The target is an antibiotic biosynthesis monooxygenase from Hyphomonadaceae.

Target sequence: MLHVYAKITPKPEHYEHAKSAVEAIVPATVKETGCARFEFFTDPNSTTLHLVETWTDQTALDAHYAQPYTKKVFAAYQDWLAKPPEVQTMTRLA

Starting nanobody, numbered sequentially along the chain: QVQLVESGGGLVQAGGSLRLSCAASGSVKDYINVGWYRQAPGKQRELVAAITPPFFIMYADSVKGRFTLSRDNAKNTVYLQMNSLKPEDTAVYYCNVGQGGDYWGQGTQVTVSS

The two are predicted to dock like this:
């Protein structure tokens, strides 16, 4: 199992754009082969966005990154984010 | 543990080019954001360019079209090709892993003379 955390920091004027773009892909993403978890969160002040993901393996995650709808989000994010997405893998402890 | 070593800085005339290198220890960083930041005297540190694996690359507006970030996974090295340099690019350039997080290089000075 591959566990991924992503932190997304939009420019303030693009927060709603960045949020809506990922919300729109969640239904398709959770149906992808090898997607075990794809949960999308905001912080209490609605300034940053967060993804907690679980994939069966790297091949499943690579397939997700190859989806046209995922590529569209990344393309828009080049103009909307204040900094690049912070993505890291995690090891489950409990 | 991550150790980062920058190289390639120096003095160059405006309009010139430099290539910065950042060598990382270990192979565990295939999925970690790697990037370049810079700090000019009296200014705050700012993003120059960063990669979020596998393919998201973001550049500061001030360097778009002039700077190119690339990665050599076989050497665990990230490069910043800087073309059409301007005096305003004068700064200490830092390699960073973790989007301004815990792992920074020592920095390499870039000085662009007019």
């Amino acid at each position: 199992m591959l566990h991924v955390y992503a932190k997304i920091t939009p420019k303030p004027e693009h927060y709603e754009h960045a949020k809506s773009a990922v919300e729109a892909i969640v239904p398709a993403t959770v149906k992808e082969t090898g997607c075990a978890r794809f949960e999308f969160f905001t912080d209490p002040n609605s300034t940053t966005l967060h993804l907690v993901e679980t994939w069966t393996d790297q091949t499943a995650l690579d397939a997700h990154y190859a989806q046209p709808y995922t590529k569209k989000v990344f393309a828009a994010y080049q103009d909307w984010l204040a900094k690049p997405p912070e993505v890291q893998t995690m090891t489950r402890l409990a | 543990q991550v150790q980062l070593v920058e190289s390639g800085g120096g003095l160059v005339q405006a309009g010139g080019s430099l290539r910065l290198s950042c060598a990382a220890s270990g192979s565990v960083k295939d999925y970690i954001n790697v990037g370049w930041y810079r700090q000019a005297p009296g200014k705050q540190r700012e993003l120059v360019a960063a990669i979020t694996p596998p393919f998201f690359i973001m550049y500061a507006d001030s360097v778009k079209g002039r700077f190119t970030l690339s990665r050599d996974n076989a050497k665990n090295t990230v490069y910043l090709q800087m073309n059409s340099l301007k005096p305003e690019d004068t700064a200490v350039y830092y390699c960073n892993v973790g989007q301004g997080g815990d792992y920074w290089g020592q920095g390499t000075q870039v000085t662009v003379s007019s």

All structures and binding outcomes here are computed, and none has been checked by experiment.

What happens when the binder takes Y31V, I32A and Q99L together? In CDR1, Tyr31 has no stable contact and Ile32 grazes the target's Val87, while Gln99 in CDR3 rests on the target's Glu86.

The variant scores level with the starting design, which remains the reference. Leu99 reaches the target's Pro84 as well as Glu86, Val31 finds no lasting partner, and Ala32 still skims Val87. These side chains probably contribute little here.

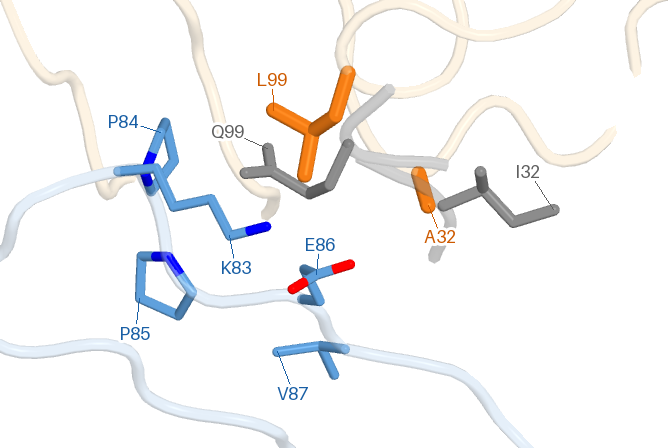
Q99L and I32A beside target Pro84, Glu86 and Val87, with old side chains gray, new ones orange and target residues blue. These views use one predicted model apiece and draw its polar contacts as dashes; some don't hold up in repeat predictions, and the text doesn't count them.

How do T52V and M58W play out in CDR2? The binder's Thr52 hydrogen-bonds to the backbone of target Pro85 and touches Pro85 and Val87, while its Met58 lies against target Lys83 and Pro84.

The modelled interface improves, and this becomes the reference. Trp58 covers the target's Ala82, Lys83 and Pro84 and hydrogen-bonds to the Leu81 backbone. Val52 only brushes Pro84 and Pro85, and both it and the binder's Asn33 lack the earlier bonds to Pro85. In the framework, Asp61 gains a salt bridge to target Lys11, and Lys64 bonds to the target's Gln78 backbone, though it sits near the like-charged Lys11. The broad indole plausibly drives the gain, but neither edit is tested alone.

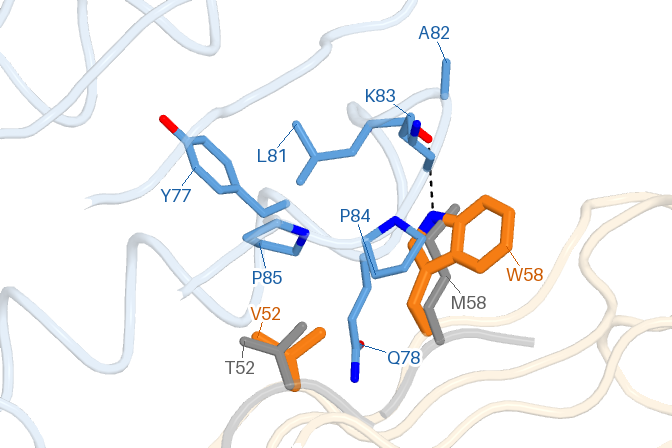
M58W and T52V with target Leu81, Ala82, Lys83, Pro84 and Pro85.

What about A50D with Q99Y? The binder's Ala50 sits against target Pro84, and its Gln99 now just skims target Glu86 and Val87.

This pair scores below the reference. Tyr99 lies along Glu86 and hydrogen-bonds to the backbone of target Pro85 and Val87, while Asp50 stays against Pro84. Pressing a charge against a nonpolar proline ring may cost more than the new bonds return.

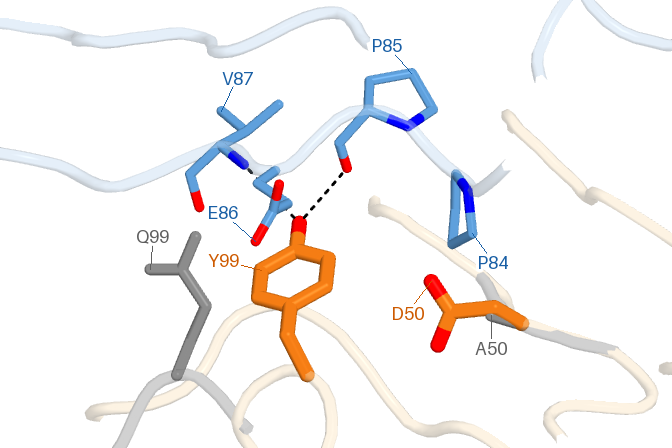
Q99Y and A50D near target Pro84 to Val87, with the old binder laid onto the new pose.

Where do F55V and I57T lead? In CDR2, Phe55 nestles against the target's Tyr65 and Phe74, and Ile57 grazes its Gln78.

Predicted binding is essentially unchanged, and the reference stays. Val55 has no lasting contact, and Thr57 remains at the edge of Gln78. The contacts do not explain why losing the aromatic ring costs so little.

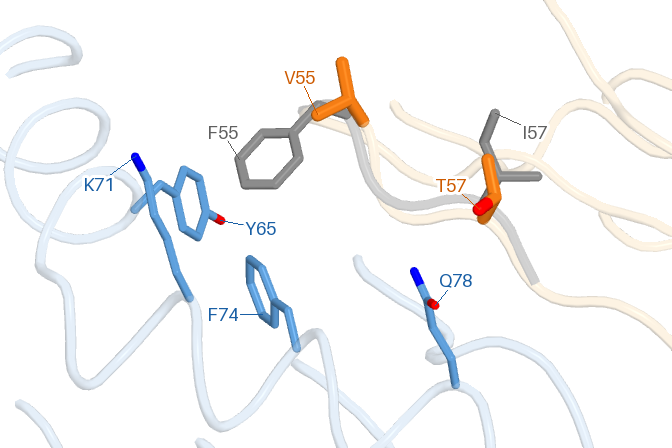
F55V and I57T with target Tyr65, Phe74 and Gln78.

Suppose the binder takes N33D and W58Y. What follows? Asn33 lightly touches target Val87, and Trp58 spans the target's loop from Leu81 to Pro84.

The variant is expected to be a much weaker binder. It has no reliable modelled pose, so its contacts cannot be read. Tyrosine lacks the indole NH and some of its surface, and aspartate adds a charge near a nonpolar residue; either could be responsible.

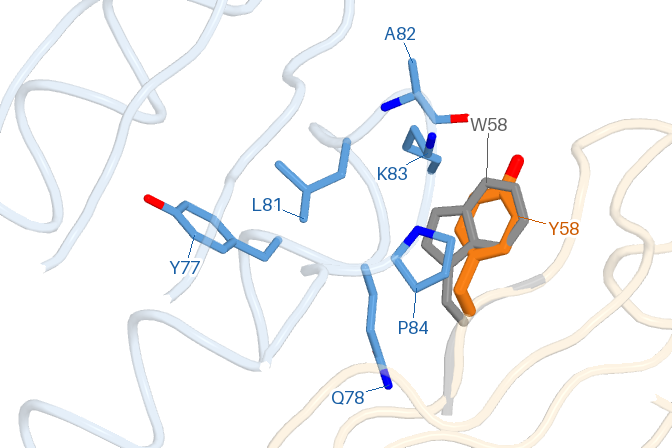
W58Y by target Leu81 to Pro84, with the variant laid onto the earlier design's pose.

What do Y31Q and F56V do? In the current reference, the binder's Tyr31 leans on target Gln58, and its Phe56 fits against target Phe74, Tyr77 and Gln78.

The modelled interaction gets weaker, and the variant's placement is too uncertain to assign contacts. A short, branched valine may be unable to fill the space of Phe56, although the edit at 31 could also contribute.

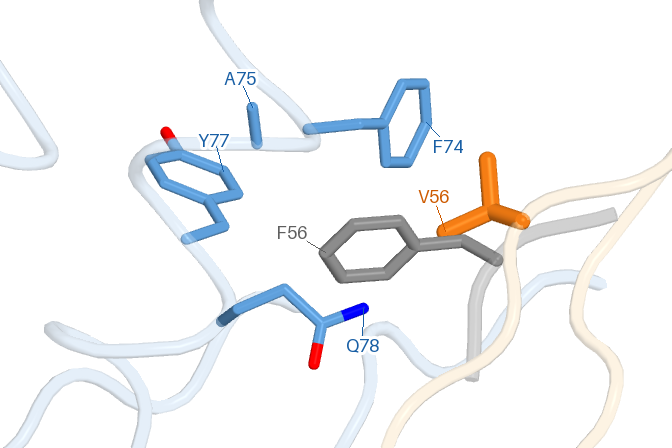
F56V with target Phe74, Tyr77 and Gln78.

And Y31H with F56L? These replace the same two binder rings, one touching target Gln58 and the other target Phe74, Tyr77 and Gln78.

This step scores below the reference. His31 only grazes the target's Gln58 and Tyr65. Leu56 touches its Phe74 and Pro85 but leaves Tyr77 and Gln78. With the neighbouring binder residues unchanged, leucine seems to cover this patch less well.

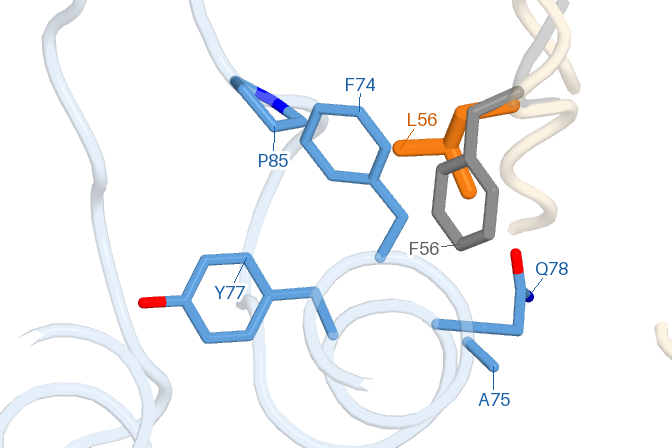
F56L with target Phe74, Tyr77, Gln78 and Pro85.

What comes of N33R and I57L? The binder's Asn33 and Ile57 make only glancing contact, with target Val87 and Gln78 respectively.

The modelled interface is about as good as before, and neither edit is kept. Arg33 brushes target Pro84, and Leu57 hydrogen-bonds to Gln78 through its own backbone. Both side chains probably remain too peripheral to matter much.

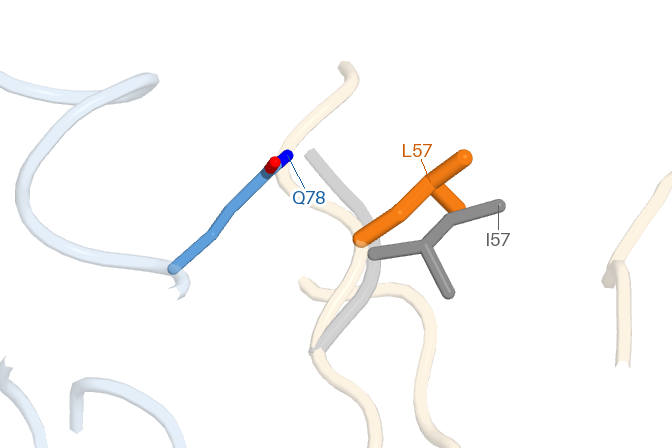
I57L beside target Gln78.

How does the binder respond to F55L and F56P? Between them, its two phenylalanines cover the target's Tyr65, Phe74, Tyr77 and Gln78.

It is expected to be a weaker binder, and no dependable pose emerges. Both aromatic rings are gone, and proline also restricts the backbone and removes an amide hydrogen, so CDR2 may lose shape as well as contact surface.

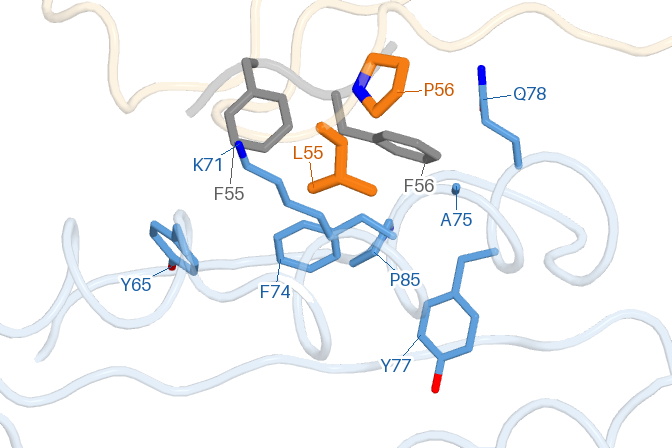
F56P and F55L with target Tyr65, Phe74, Tyr77 and Gln78.

What if the same pair takes F55Y and F56I? The binder's Phe55 contacts target Tyr65 and Phe74, and its Phe56 contacts target Phe74, Tyr77 and Gln78.

The modelled interface deteriorates. Tyr55 only skims Tyr65, and Ile56 retains Phe74 alone. The added hydroxyl and the branched side chain may fit these helices poorly, leaving less nonpolar surface buried.

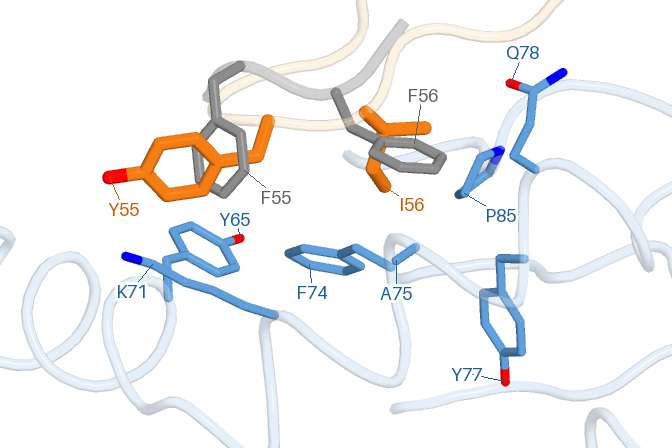
F56I and F55Y with target Tyr65, Phe74, Tyr77 and Gln78.

What is the effect of Y31R with I57T? The binder's Tyr31 rests on target Gln58, and its Ile57 is at the fringe of target Gln78.

The design scores above the reference and replaces it, carrying both edits forward. Arg31 forms a salt bridge with the target's Asp62, and the Thr57 backbone hydrogen-bonds to Gln78. The charge pairing is the likelier cause, since I57T also appeared in a step with no net change.

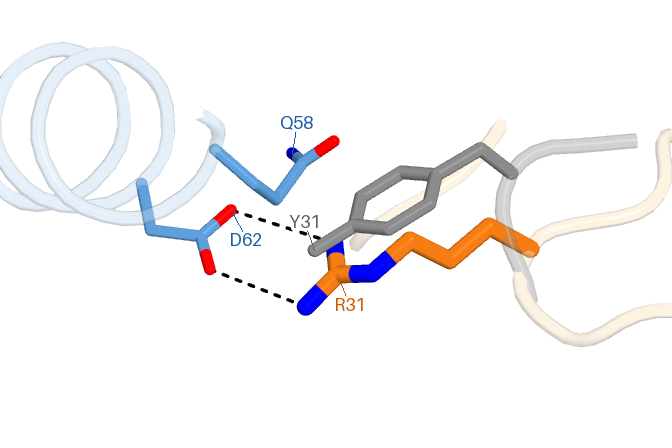
Y31R with target Gln58 and Asp62.

How do V28I and P53S fare? Neither Val28 in CDR1 nor Pro53 in CDR2 keeps a regular contact with the target.

The modelled interaction gets weaker. Ile28 stays unengaged, while Ser53 meets target Tyr65. The binder's Ile32 and Asn33 gain contacts with target Val87, and its Val52 with Pro85. However, Arg31 loses its salt bridge, Ala50 leaves target Pro84, and Phe55 leaves target Phe74. Pro53 may help indirectly, by holding the loop in shape.

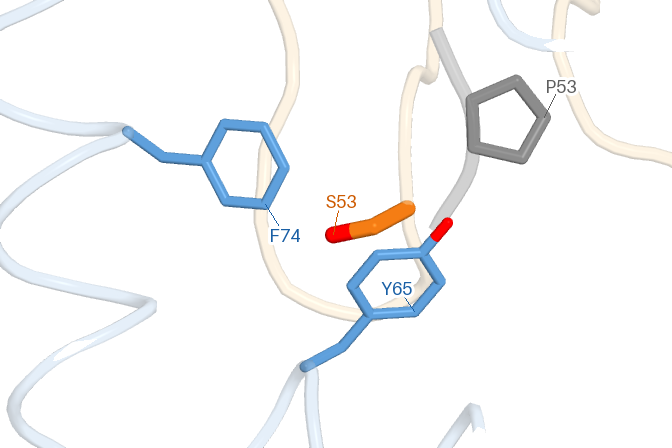
P53S with target Tyr65 and Phe74.

What happens with F55P, F56T and T57L? The binder's Phe55 touches target Tyr65 and Phe74, Phe56 touches target Phe74, Tyr77, Gln78 and Pro85, and the Thr57 backbone bonds to Gln78.

The variant scores far below the reference, and its pose shifts. Pro55 and Thr56 have no stable contacts, and Leu57 merely grazes Gln78. The binder's Val52, Pro53 and Pro54 settle on target Pro84, Val87 and Phe74 respectively, but the Arg31 salt bridge, the Trp58 hydrogen bond and Ala50's contact all vanish. Shrinking both large side chains probably removes the loop's hydrophobic anchor.

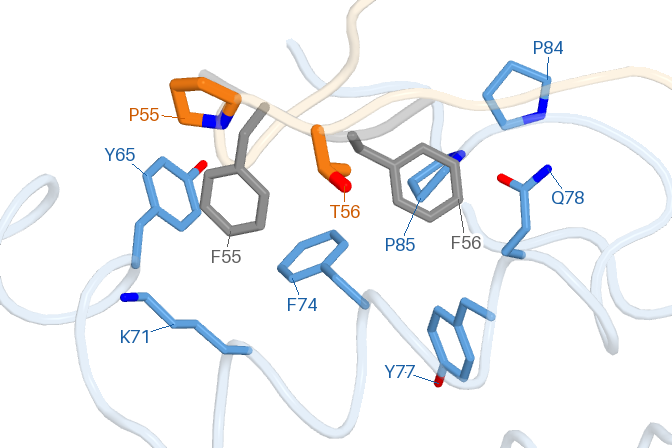
F56T and F55P with target Tyr65, Phe74, Tyr77, Gln78 and Pro85.

What about combining P53S with F55V? The binder's Pro53 has no steady partner, while its Phe55 lies on target Tyr65 and Phe74.

A weaker binder is expected. Ser53 and Val55 both touch Tyr65, and the binder's Ile32, Val52 and Tyr59 gain contacts with target Val87, Pro85 and Gln78 respectively. Yet Trp58 loses its hold on target Leu81 and Ala82, and the Arg31 salt bridge breaks. That bridge disappears in both P53S variants, which supports a structural role for the proline.

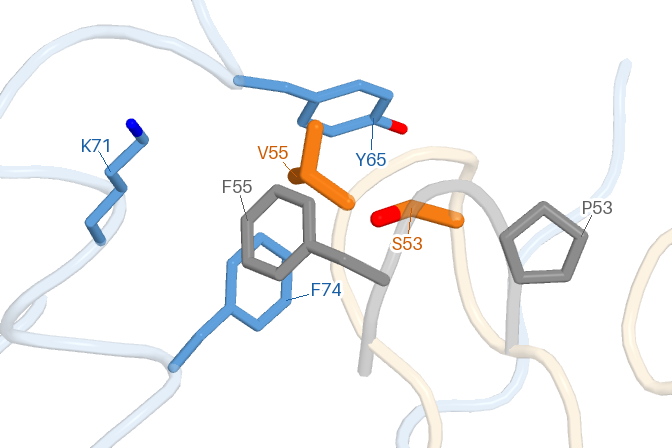
F55V and P53S with target Tyr65 and Phe74.

Where do R31S and T57F leave the design? The binder's Arg31 pairs with target Asp62, and its Thr57 backbone bonds to target Gln78.

The modelled interface deteriorates. Phe57 keeps the backbone bond, but Ser31 makes no lasting contact. Serine is short and uncharged, so the missing salt bridge is the most plausible explanation.

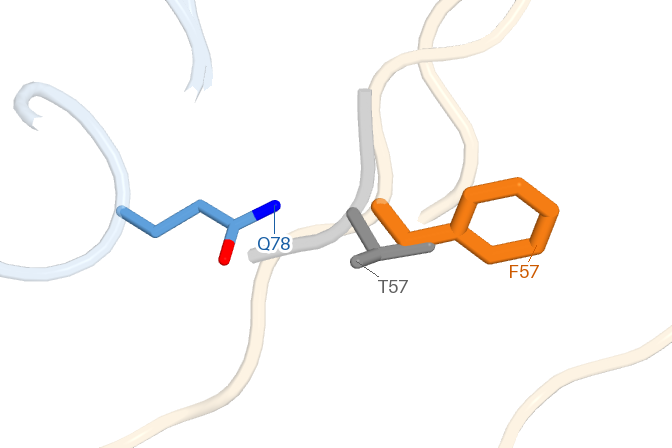
T57F beside target Gln78.

What do P54G and W58F bring? The binder's Pro54 sits on target Tyr65, while its Trp58 bonds to the backbone of target Leu81 and covers Ala82 to Pro84.

The result scores below the reference. Phe58 touches Leu81, Lys83 and Pro84 but has no side-chain donor for the hydrogen bond. Gly54 only brushes target Tyr65 and Phe74, and the binder's Phe55 slips off Tyr65. Both the lost bond and a more flexible loop could contribute.

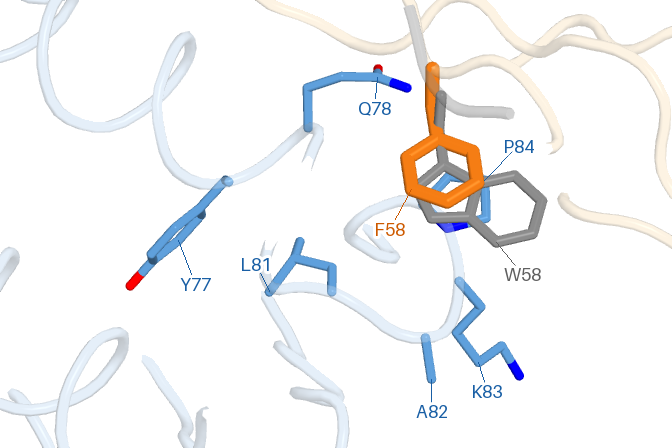
W58F with target Leu81, Ala82, Lys83 and Pro84.

How do P54R, F55W and F56L work together? The binder's Pro54 touches target Tyr65, Phe55 touches Tyr65 and Phe74, and Phe56 touches Phe74, Tyr77, Gln78 and Pro85.

The modelled interaction gets much stronger, making this the reference. Trp55 hydrogen-bonds to Tyr65 and contacts the target's Ala6, Ile8, Tyr65, Phe74, Pro85 and Val87. Arg54 stays on Tyr65, Leu56 keeps Tyr77, Gln78 and Pro85, and Val52 settles on Pro85, though Thr57 loses its backbone bond. The indole appears to fill a hydrophobic pocket between helices and strands. F56L was part of a weaker variant earlier, so leucine may suit this position only beside the larger ring, but no edit here is isolated.

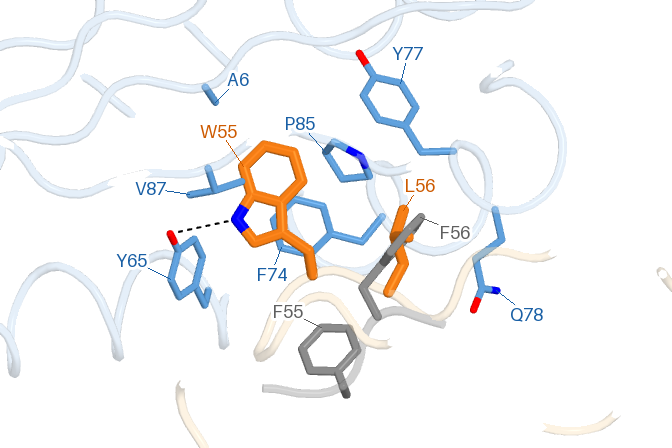
F55W and F56L with target Ala6, Tyr65, Phe74, Tyr77, Pro85 and Val87, with the old binder laid onto the new pose.

Which design comes out best overall? It is this last one, carrying Y31R, T52V, P54R, F55W, F56L, I57T and M58W. It scores far above the start and has a confidently predicted interface.

Final sequence: QVQLVESGGGLVQAGGSLRLSCAASGSVKDRINVGWYRQAPGKQRELVAAIVPRWLTWYADSVKGRFTLSRDNAKNTVYLQMNSLKPEDTAVYYCNVGQGGDYWGQGTQVTVSS

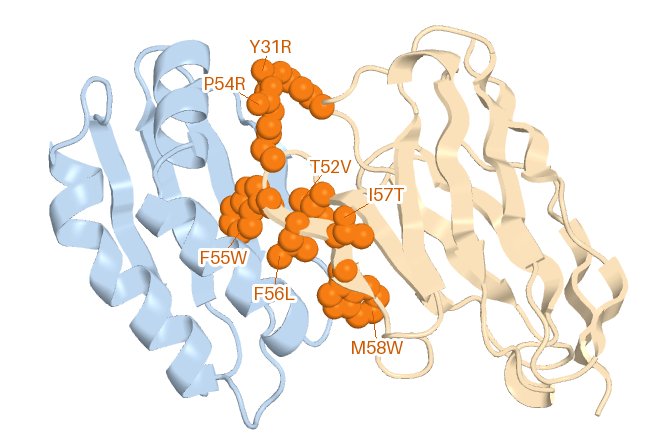
The whole final complex, with the target pale blue, the binder pale orange and side chains that differ from the start as orange spheres.

What, then, does this target want from a binder? The predictions favor an interface carried mainly by CDR2. They favor tryptophan at binder position 55, reaching toward target Ala6 and Ile8 and bonding to Tyr65. Beside it, position 56 suits a sizeable hydrophobic residue against target Tyr77, Gln78 and Pro85: leucine with Trp55, or phenylalanine with Phe55. A second tryptophan, at 58, offers both a broad face for the target's Ala82 to Pro84 and a donor for its Leu81 backbone.

Around that core, the predictions favor Arg31 opposite target Asp62, a proline at 53, and nonpolar Leu47, Ala50 and Val52 against the target's Pro84 and Pro85. The framework's Asp61 and Lys64 add salt bridges to target Lys11 and Asp79. Binder positions 57 and 99 appear more tolerant.

Since edits always came in groups, the cautions are inferences. The predictions disfavor shrinking 55 and 56 together, putting a small or branched residue such as valine, isoleucine or threonine at 56, replacing Trp58 with a smaller ring, placing an acid at 50, and loosening CDR2 with serine at 53 or glycine at 54.